# Nanobody mutations against the RelE toxin

The site on the addiction module toxin RelE from Candidatus Nomurabacteria posed a mixed chemical problem. Positively charged arginines lay among aromatic and aliphatic side chains, so a binder had to accommodate charge while covering a greasy surface.

Target sequence, possibly a single domain: MLECKNMEIETVNKNIDDFLKNLEPTTNARTLRIIDFLSNYNYKLGLPYSRSLHDGLFELRIIGKKQVRIIYCFYNNKIYLLHGFVKKQNKIPKKDIDLAIERKNLLI

Starting nanobody: QVQLQESGGGLVQPGGSLRLSCAASGDTSGIDAVGWYRQAPGHQRELVAVKIDGLPAKYTESVKGRFTISRDNARKMVYLQMNSLKPEDTAVYYCNAESFRREYGDEYQYDYWGQGTQVTVSS

Predicted structure:
């Protein structure tokens, strides 16, 4: 019986790489840990760490001192981190969703 | 608040076994994930094992089939059974817990860490 293997995580461009690098060190460490959860559990990862959005998009939730969100998708058996931001309101701003959609469309 | 305390580390020969224990105290009702991490000198802390409530345990590739994470909620304990130990398993091992709470409509999530227990596998 085969176990589910870790799914590879990729960032779509330098902008998301820079977002991760520029996080405060404690927030960065927590973000990387939750990304490890995503790699290990992939599509099975749910609340409080992840939730489904629309259009094949998902929200990774890093709840702590800062409310970090990373929008991601699945493509070609990989997980692509599309857009990261610090959430300041209860809802994801439309601009952040639109940017994630734009970046997802460049993969296809 | 949650406090974690590891125990059970020590010096062991290659091929040996150790069982690490992590005692949790305080308000543990909100803990939805537990895990073990390790850090060797000069290296970043890495995930060893994680158990999210309702999901199967997951392990880093190098320990699959050798290590088993388990949790006893009644005793507020988390364990790591480590079999077939190798020199590359030498590290400080940290217990981790993730807690989630919702108060007054706001969401709160906290991570808790023990102070670590040394595991040394002689070459």
């Amino acid at each position: 019986m085969l176990e589910c293997k870790n799914m590879e995580i990729e960032t779509v461009n330098k902008n998301i790489d820079d977002f991760l690098k520029n996080l405060e060190p404690t927030t960065n460490a927590r973000t990387l840990r939750i990304i490890d959860f995503l790699s290990n559990y992939n599509y099975k990862l749910g609340l409080p760490y992840s939730r489904s959005l629309h259009d094949g998009l998902f929200e990774l939730r890093i709840i702590g001192k800062k409310q970090v969100r990373i929008i991601y998708c699945f493509y070609n058996n990989k997980i692509y981190l599309l857009h990261g931001f610090v959430k300041k309101q209860n809802k994801i701003p439309k601009k952040d969703i639109d940017l994630a959609i734009e970046r997802k469309n460049l993969l296809i | 608040q949650v406090q974690l305390q590891e125990s059970g580390g020590g010096l062991v020969q290659p091929g040996g076994s150790l069982r690490l224990s992590c005692a949790a105290s305080g308000d543990t009702s909100g803990i939805d994930a537990v895990g073990w991490y390790r850090q060797a000198p000069g290296h970043q802390r890495e995930l060893v094992a994680v158990k999210i409530d309702g999901l199967p345990a997951k392990y880093t590739e190098s320990v699959k089939g050798r290590f088993t994470i388990s949790r006893d909620n009644a005793r507020k304990m988390v364990y790591l059974q480590m079999n077939s130990l190798k020199p590359e398993d030498t590290a400080v091992y940290y217990c981790n817990a993730e807690s989630f709470r919702r108060e007054y409509g706001d969401e709160y999530q906290y991570d808790y860490w023990g102070q670590g227990t040394q595991v040394t596998v002689s070459s």

All structures and binding outcomes here were computed, and none was checked by experiment. Each variant was built on and compared with the baseline, the best design up to that point. Numbering is sequential along each chain and follows no antibody scheme. Mutated residues always belong to the binder.

## Tyr59 to Trp

Tyr59 in CDR2 only grazed target Asn40. Changing it to Trp was predicted to be harmless but no improvement, so the baseline stayed. The larger ring made the same marginal contact, suggesting a peripheral position.

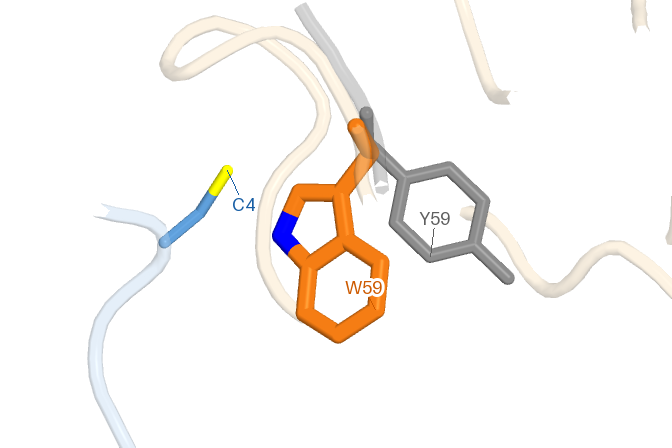
Tyr59 to Trp near target Cys4, with the old side chain gray, the new one orange and target residues blue. Dashes in these pictures mark polar contacts in a single prediction; the text follows the consensus of the predictions, so the two can differ.

## Glu107 to Tyr

Glu107 in CDR3 formed a salt bridge with target Arg61 and lay against Ile63. The Tyr variant was predicted to bind much more weakly and was dropped. Tyr merely brushed target Pro48, Ile63 and Gln67, and new contacts elsewhere in CDR3 apparently could not replace the charge pair.

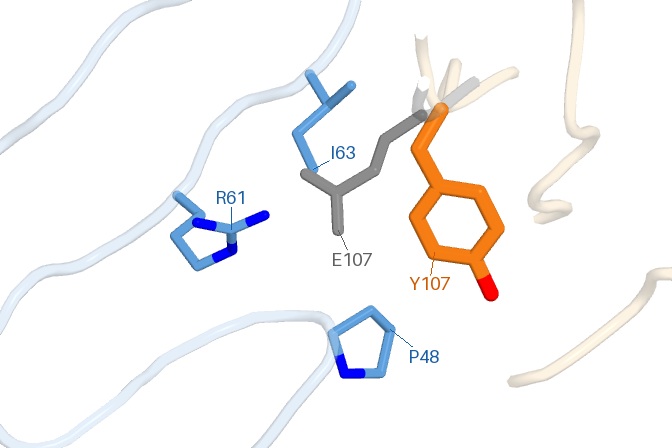
Glu107 to Tyr with target Pro48, Arg61 and Ile63.

## Ala33 to Ser and Ile52 to Asp

Ala33 in CDR1 skimmed target Tyr49, while Ile52 in CDR2 nestled against target Phe37, Tyr41 and Tyr49. The pair was predicted to be severely damaging and was discarded. No reliable binding arrangement emerged. Burying a charge among aromatic rings was the likely problem, though Ser33 may have contributed.

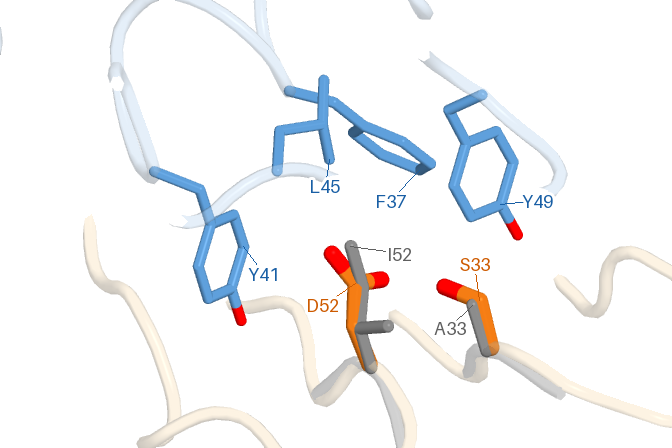
Ile52 to Asp and Ala33 to Ser, overlaid on the baseline's pose, with target Phe37, Tyr41, Leu45 and Tyr49.

## Pro56 to Leu and Glu107 to Leu

Pro56 in CDR2 hydrogen-bonded through its backbone to target Tyr41, and Glu107 paired with target Arg61. The predicted effect was negative, and neither mutation was kept. Leu56 preserved the backbone bond, but Leu107 could not pair with Arg61, and binder Glu98 lost its salt bridge to target Arg30. Those charge losses plausibly explained the decline.

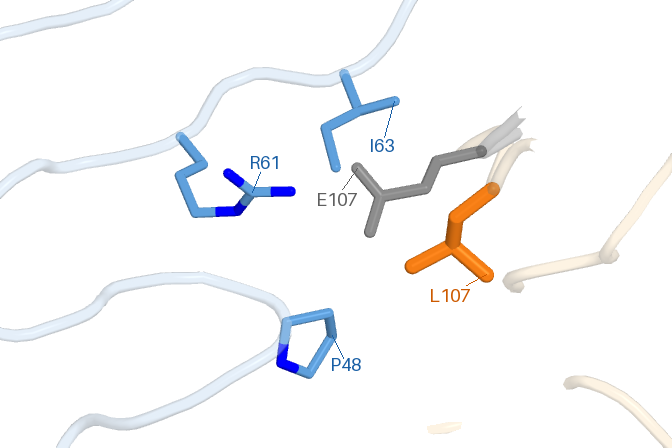
Glu107 to Leu with target Pro48, Arg61 and Ile63.

## Lys58 to His and Arg101 to Thr

Lys58 in CDR2 hydrogen-bonded to the backbone of target Cys4 and rested on Asn40 and Tyr41. Arg101 in CDR3 had no lasting contact. By the model, this variant was far less likely to bind, and it was set aside. His58 bonded to target Asn6 instead, Thr101 stayed uninvolved, and the binder shifted position. Either mutation could have been responsible.

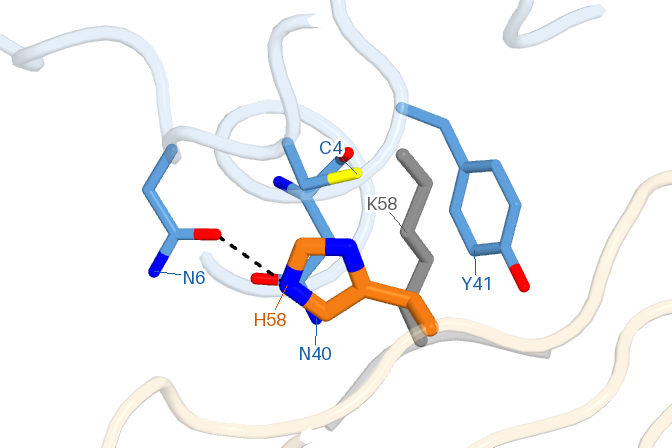
Lys58 to His with target Cys4, Asn6, Asn40 and Tyr41.

## Glu98 to Asp and Asp111 to Tyr

In CDR3, Glu98 and Asp111 each formed salt bridges with target Arg30 and Arg33, and Glu98 also touched Phe37. The combination was predicted to be advantageous and became the baseline. Asp98 kept the Arg33 pairing, while Tyr111 lay against target Arg30 and hydrogen-bonded to the backbone of Ile63. One acid may have sufficed here, freeing the other position for a ring, but neither mutation was tested alone.

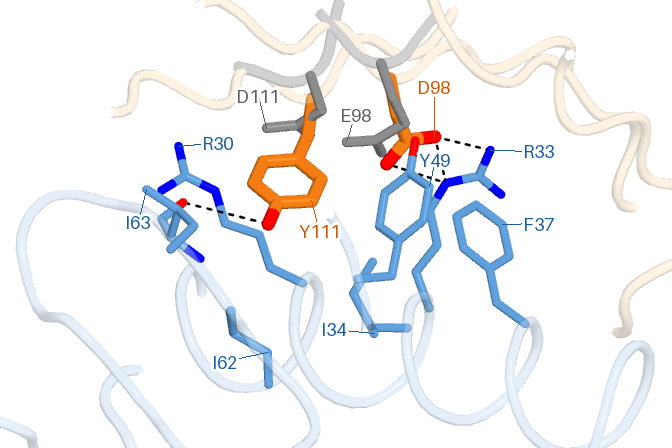
Glu98 to Asp and Asp111 to Tyr amid target Arg30, Arg33, Phe37, Tyr49 and Ile63.

## Lys58 to His

Lys58 now leaned on target Asn40 and Tyr41. His alone was predicted to be very harmful and was rejected. It hydrogen-bonded to target Asn6 and the Asn40 backbone, but binder Leu47, Val50 and Ile52 lost contacts with target Asp36, Asn40 and Tyr41, respectively. In this background, fitting the ring may have unsettled its neighbors.

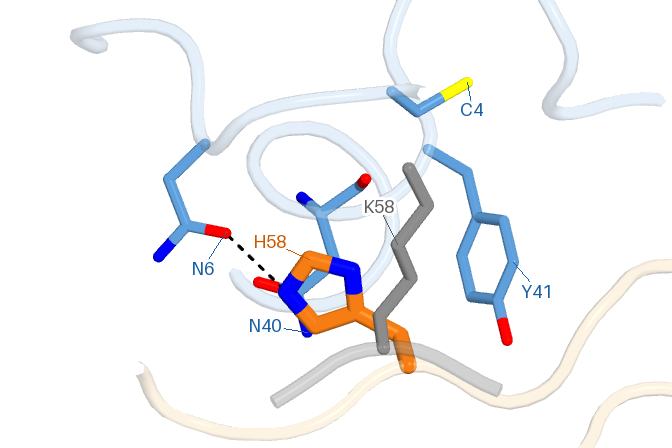
Lys58 to His beside target Cys4, Asn6, Asn40 and Tyr41.

## Asp32 to Asn

Asp32 in CDR1 touched and hydrogen-bonded to target Tyr49. The Asn variant was predicted to bind more tightly and was carried forward. Asn kept the bond and added contact with target Pro48, while binder Asp98 gained a hydrogen bond to Tyr49. A neutral amide probably suited this uncharged patch better than an acid.

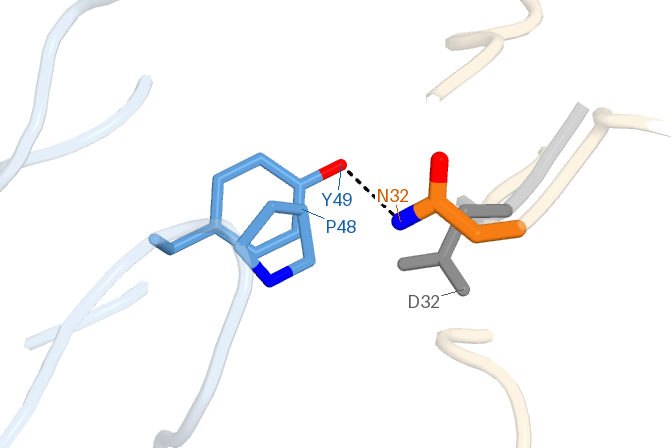
Asp32 to Asn with target Pro48 and Tyr49.

## Glu107 to Leu

Glu107 still held its salt bridge to target Arg61. The predicted effect of Leu alone was strongly negative, so Glu stayed. Leu scarcely reached target Pro48 and Ile63, and binder Tyr111 lost its bond to the Ile63 backbone. As with Tyr107, the missing negative charge was the likeliest cause.

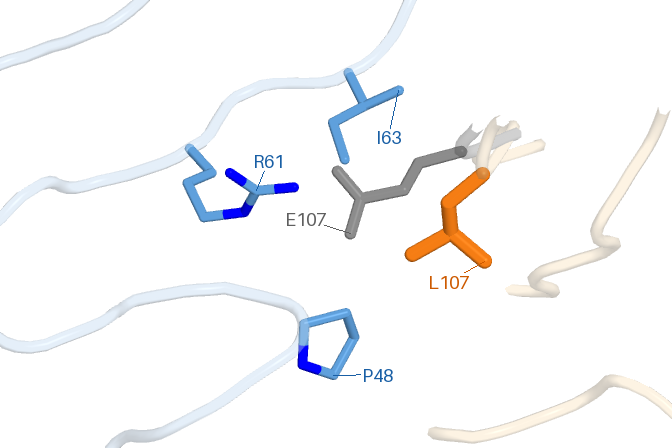
Glu107 to Leu beside target Pro48, Arg61 and Ile63.

## Asn32 to Val and Lys51 to Gly

Asn32 contacted target Pro48 and bonded to Tyr49, while Lys51 in CDR2 grazed target Tyr41. The pair was predicted to be highly damaging and was abandoned. Val32 touched Pro48 and Tyr49 without a hydrogen bond, and Gly51 made no stable contact. The lost bond or a floppier CDR2 could have been to blame.

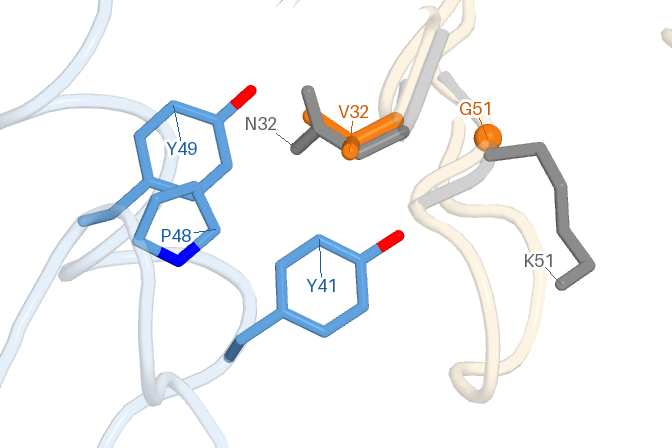
Asn32 to Val and Lys51 to Gly with target Tyr41, Pro48 and Tyr49.

## Ala57 to Pro and Arg102 to Tyr

Ala57 in CDR2 and Arg102 in CDR3 only brushed target Tyr41 and Leu47, respectively. The model made this variant much less likely to bind, and the baseline stood. Pro57 remained marginal and Tyr102 had no persistent contact, yet binder Gln109 and Tyr111 lost hydrogen bonds to the target. Altered loop shape was a possible cause, since direct contacts explained little.

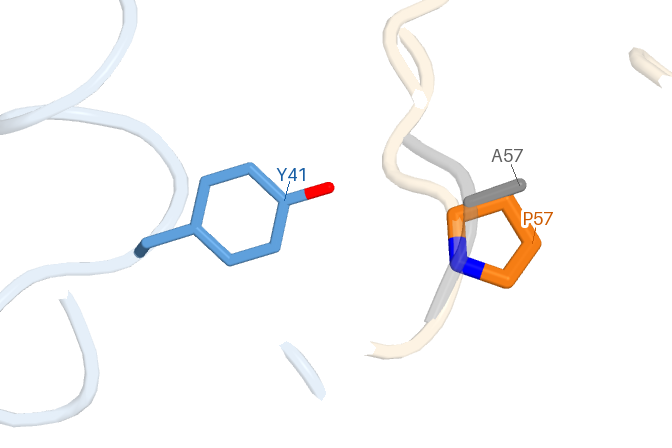
Ala57 to Pro with target Tyr41.

## Gln109 to Tyr

Gln109 in CDR3 sat against target Pro48 and Ile63 and hydrogen-bonded to Tyr49. Tyr was predicted to be very harmful and was not kept. The ring contacted target Arg30, Tyr49 and Ile63, while binder Tyr111 lost its bond to the Ile63 backbone, perhaps through crowding.

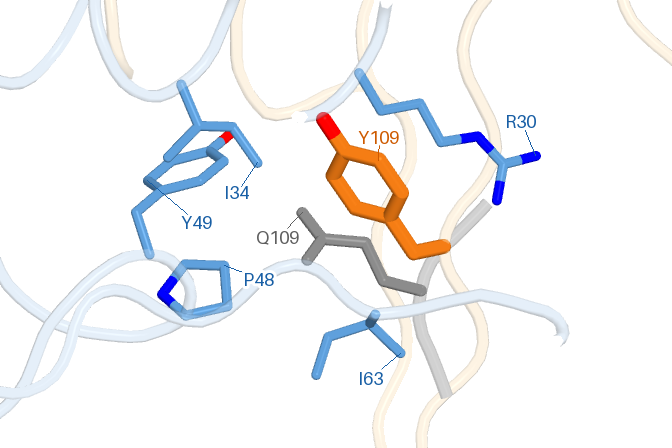
Gln109 to Tyr with target Arg30, Ile34, Pro48, Tyr49 and Ile63.

## Gln109 to Leu

The same Gln109, touching target Pro48, Tyr49 and Ile63, was changed to Leu. This was predicted to be tolerated, with no clear gain, so Gln remained. Leu rested on target Tyr49 and Ile63, suggesting that compact nonpolar contact could replace the hydrogen bond.

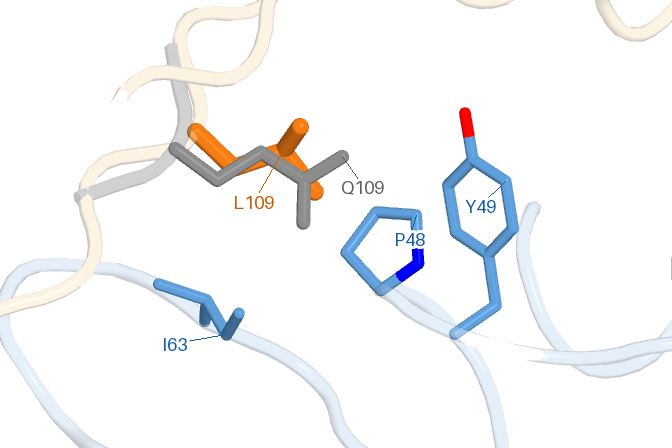
Gln109 to Leu with target Pro48, Tyr49 and Ile63.

## Lys58 to His and Gln109 to Met

Lys58 lay on target Asn40 and Tyr41, and Gln109 contacted target Pro48, Tyr49 and Ile63. Together the mutations were predicted to be helpful, giving a new baseline. His58 hydrogen-bonded to target Asn6 and Asn40, and through its backbone to Tyr41. Flexible Met109 spanned Pro48, Tyr49 and Ile63, and binder Leu55 and Phe100 gained contacts. Given its earlier results, His58 seemed to depend on context, perhaps Met109 or Asn32. Met109 was never tested alone.

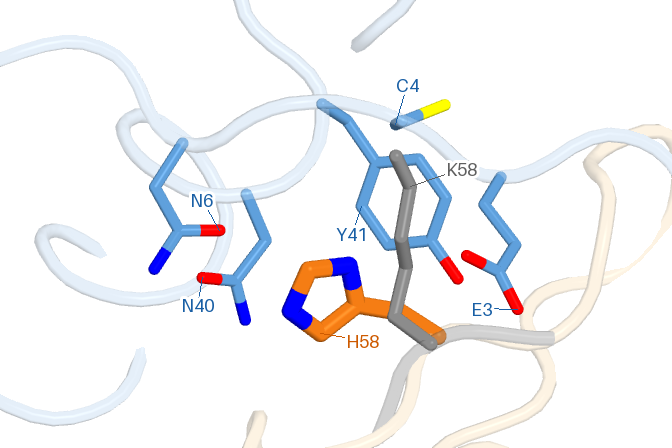
Lys58 to His with target Glu3, Cys4, Asn6, Asn40 and Tyr41.

## Leu55 to Ile and Phe100 to Lys

Leu55 in CDR2 rested on target Tyr41 and Lys44, and Phe100 in CDR3 on target Pro48 and Ile63. This variant was predicted to bind far more weakly and was discarded. Ile55 lost Lys44, while Lys100 and binder Tyr111 both lost Ile63. Reduced packing, or added positive charge near an arginine-rich surface, may have been responsible.

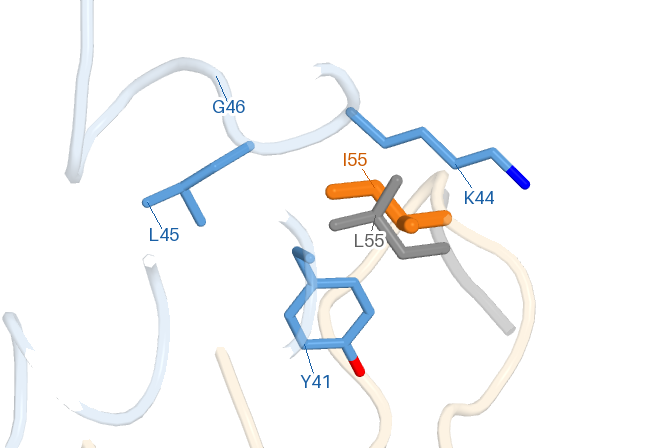
Leu55 to Ile with target Tyr41, Lys44, Leu45 and Gly46.

## Leu55 to Phe and Tyr108 to Leu

Leu55 contacted target Tyr41 and Lys44, while Tyr108 in CDR3 skimmed target Ile63. The predicted effect was negative, leaving the baseline unchanged. Both replacements kept those contacts, but binder His58 lost its backbone bond to target Tyr41, as in the Ile55 variant. That hinted at a shape preference at position 55 without isolating it.

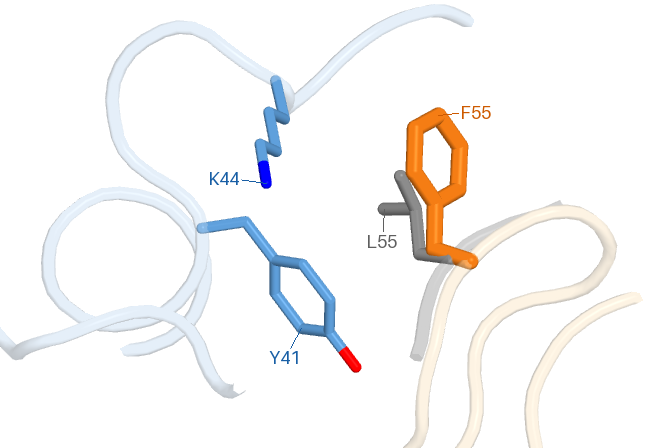
Leu55 to Phe with target Tyr41 and Lys44.

## The resulting design

The best design carried Asp32 to Asn, Lys58 to His, Glu98 to Asp, Gln109 to Met and Asp111 to Tyr. It was predicted to bind much more tightly than the starting nanobody, with a confidently modelled interface.

Final sequence: QVQLQESGGGLVQPGGSLRLSCAASGDTSGINAVGWYRQAPGHQRELVAVKIDGLPAHYTESVKGRFTISRDNARKMVYLQMNSLKPEDTAVYYCNADSFRREYGDEYMYYYWGQGTQVTVSS

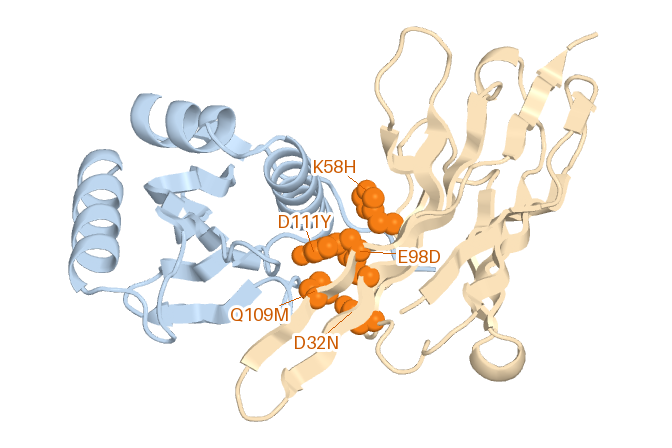
The final complex, with the target pale blue, the binder pale orange and side chains differing from the start as orange spheres.

## What the predictions favor

The predictions favored selectively placed acids: binder Glu107 facing target Arg61, and Asp98 facing target Arg33, which framework Tyr37 and Trp113 also covered. Binder Tyr111, introduced alongside Asp98, lay against target Arg30 and bonded to the Ile63 backbone.

Target Phe37, Tyr41 and Tyr49 were best met by the binder's aliphatic Val50, Ile52 and Leu55, with the Pro56 backbone bonding to Tyr41. Around target Pro48, Tyr49 and Ile63, the model favored a neutral hydrogen-bonding Asn32, an aromatic Phe100 and a nonaromatic side chain at 109. Binder His58 was favorable only in the design that also held Asn32 and Met109.

The clearest things to avoid were losing the acid at binder position 107 and placing Tyr at 109. On weaker evidence from paired mutations, the predictions also disfavored charge at 52 or 100, losing the hydrogen bond at 32, and replacing Leu55.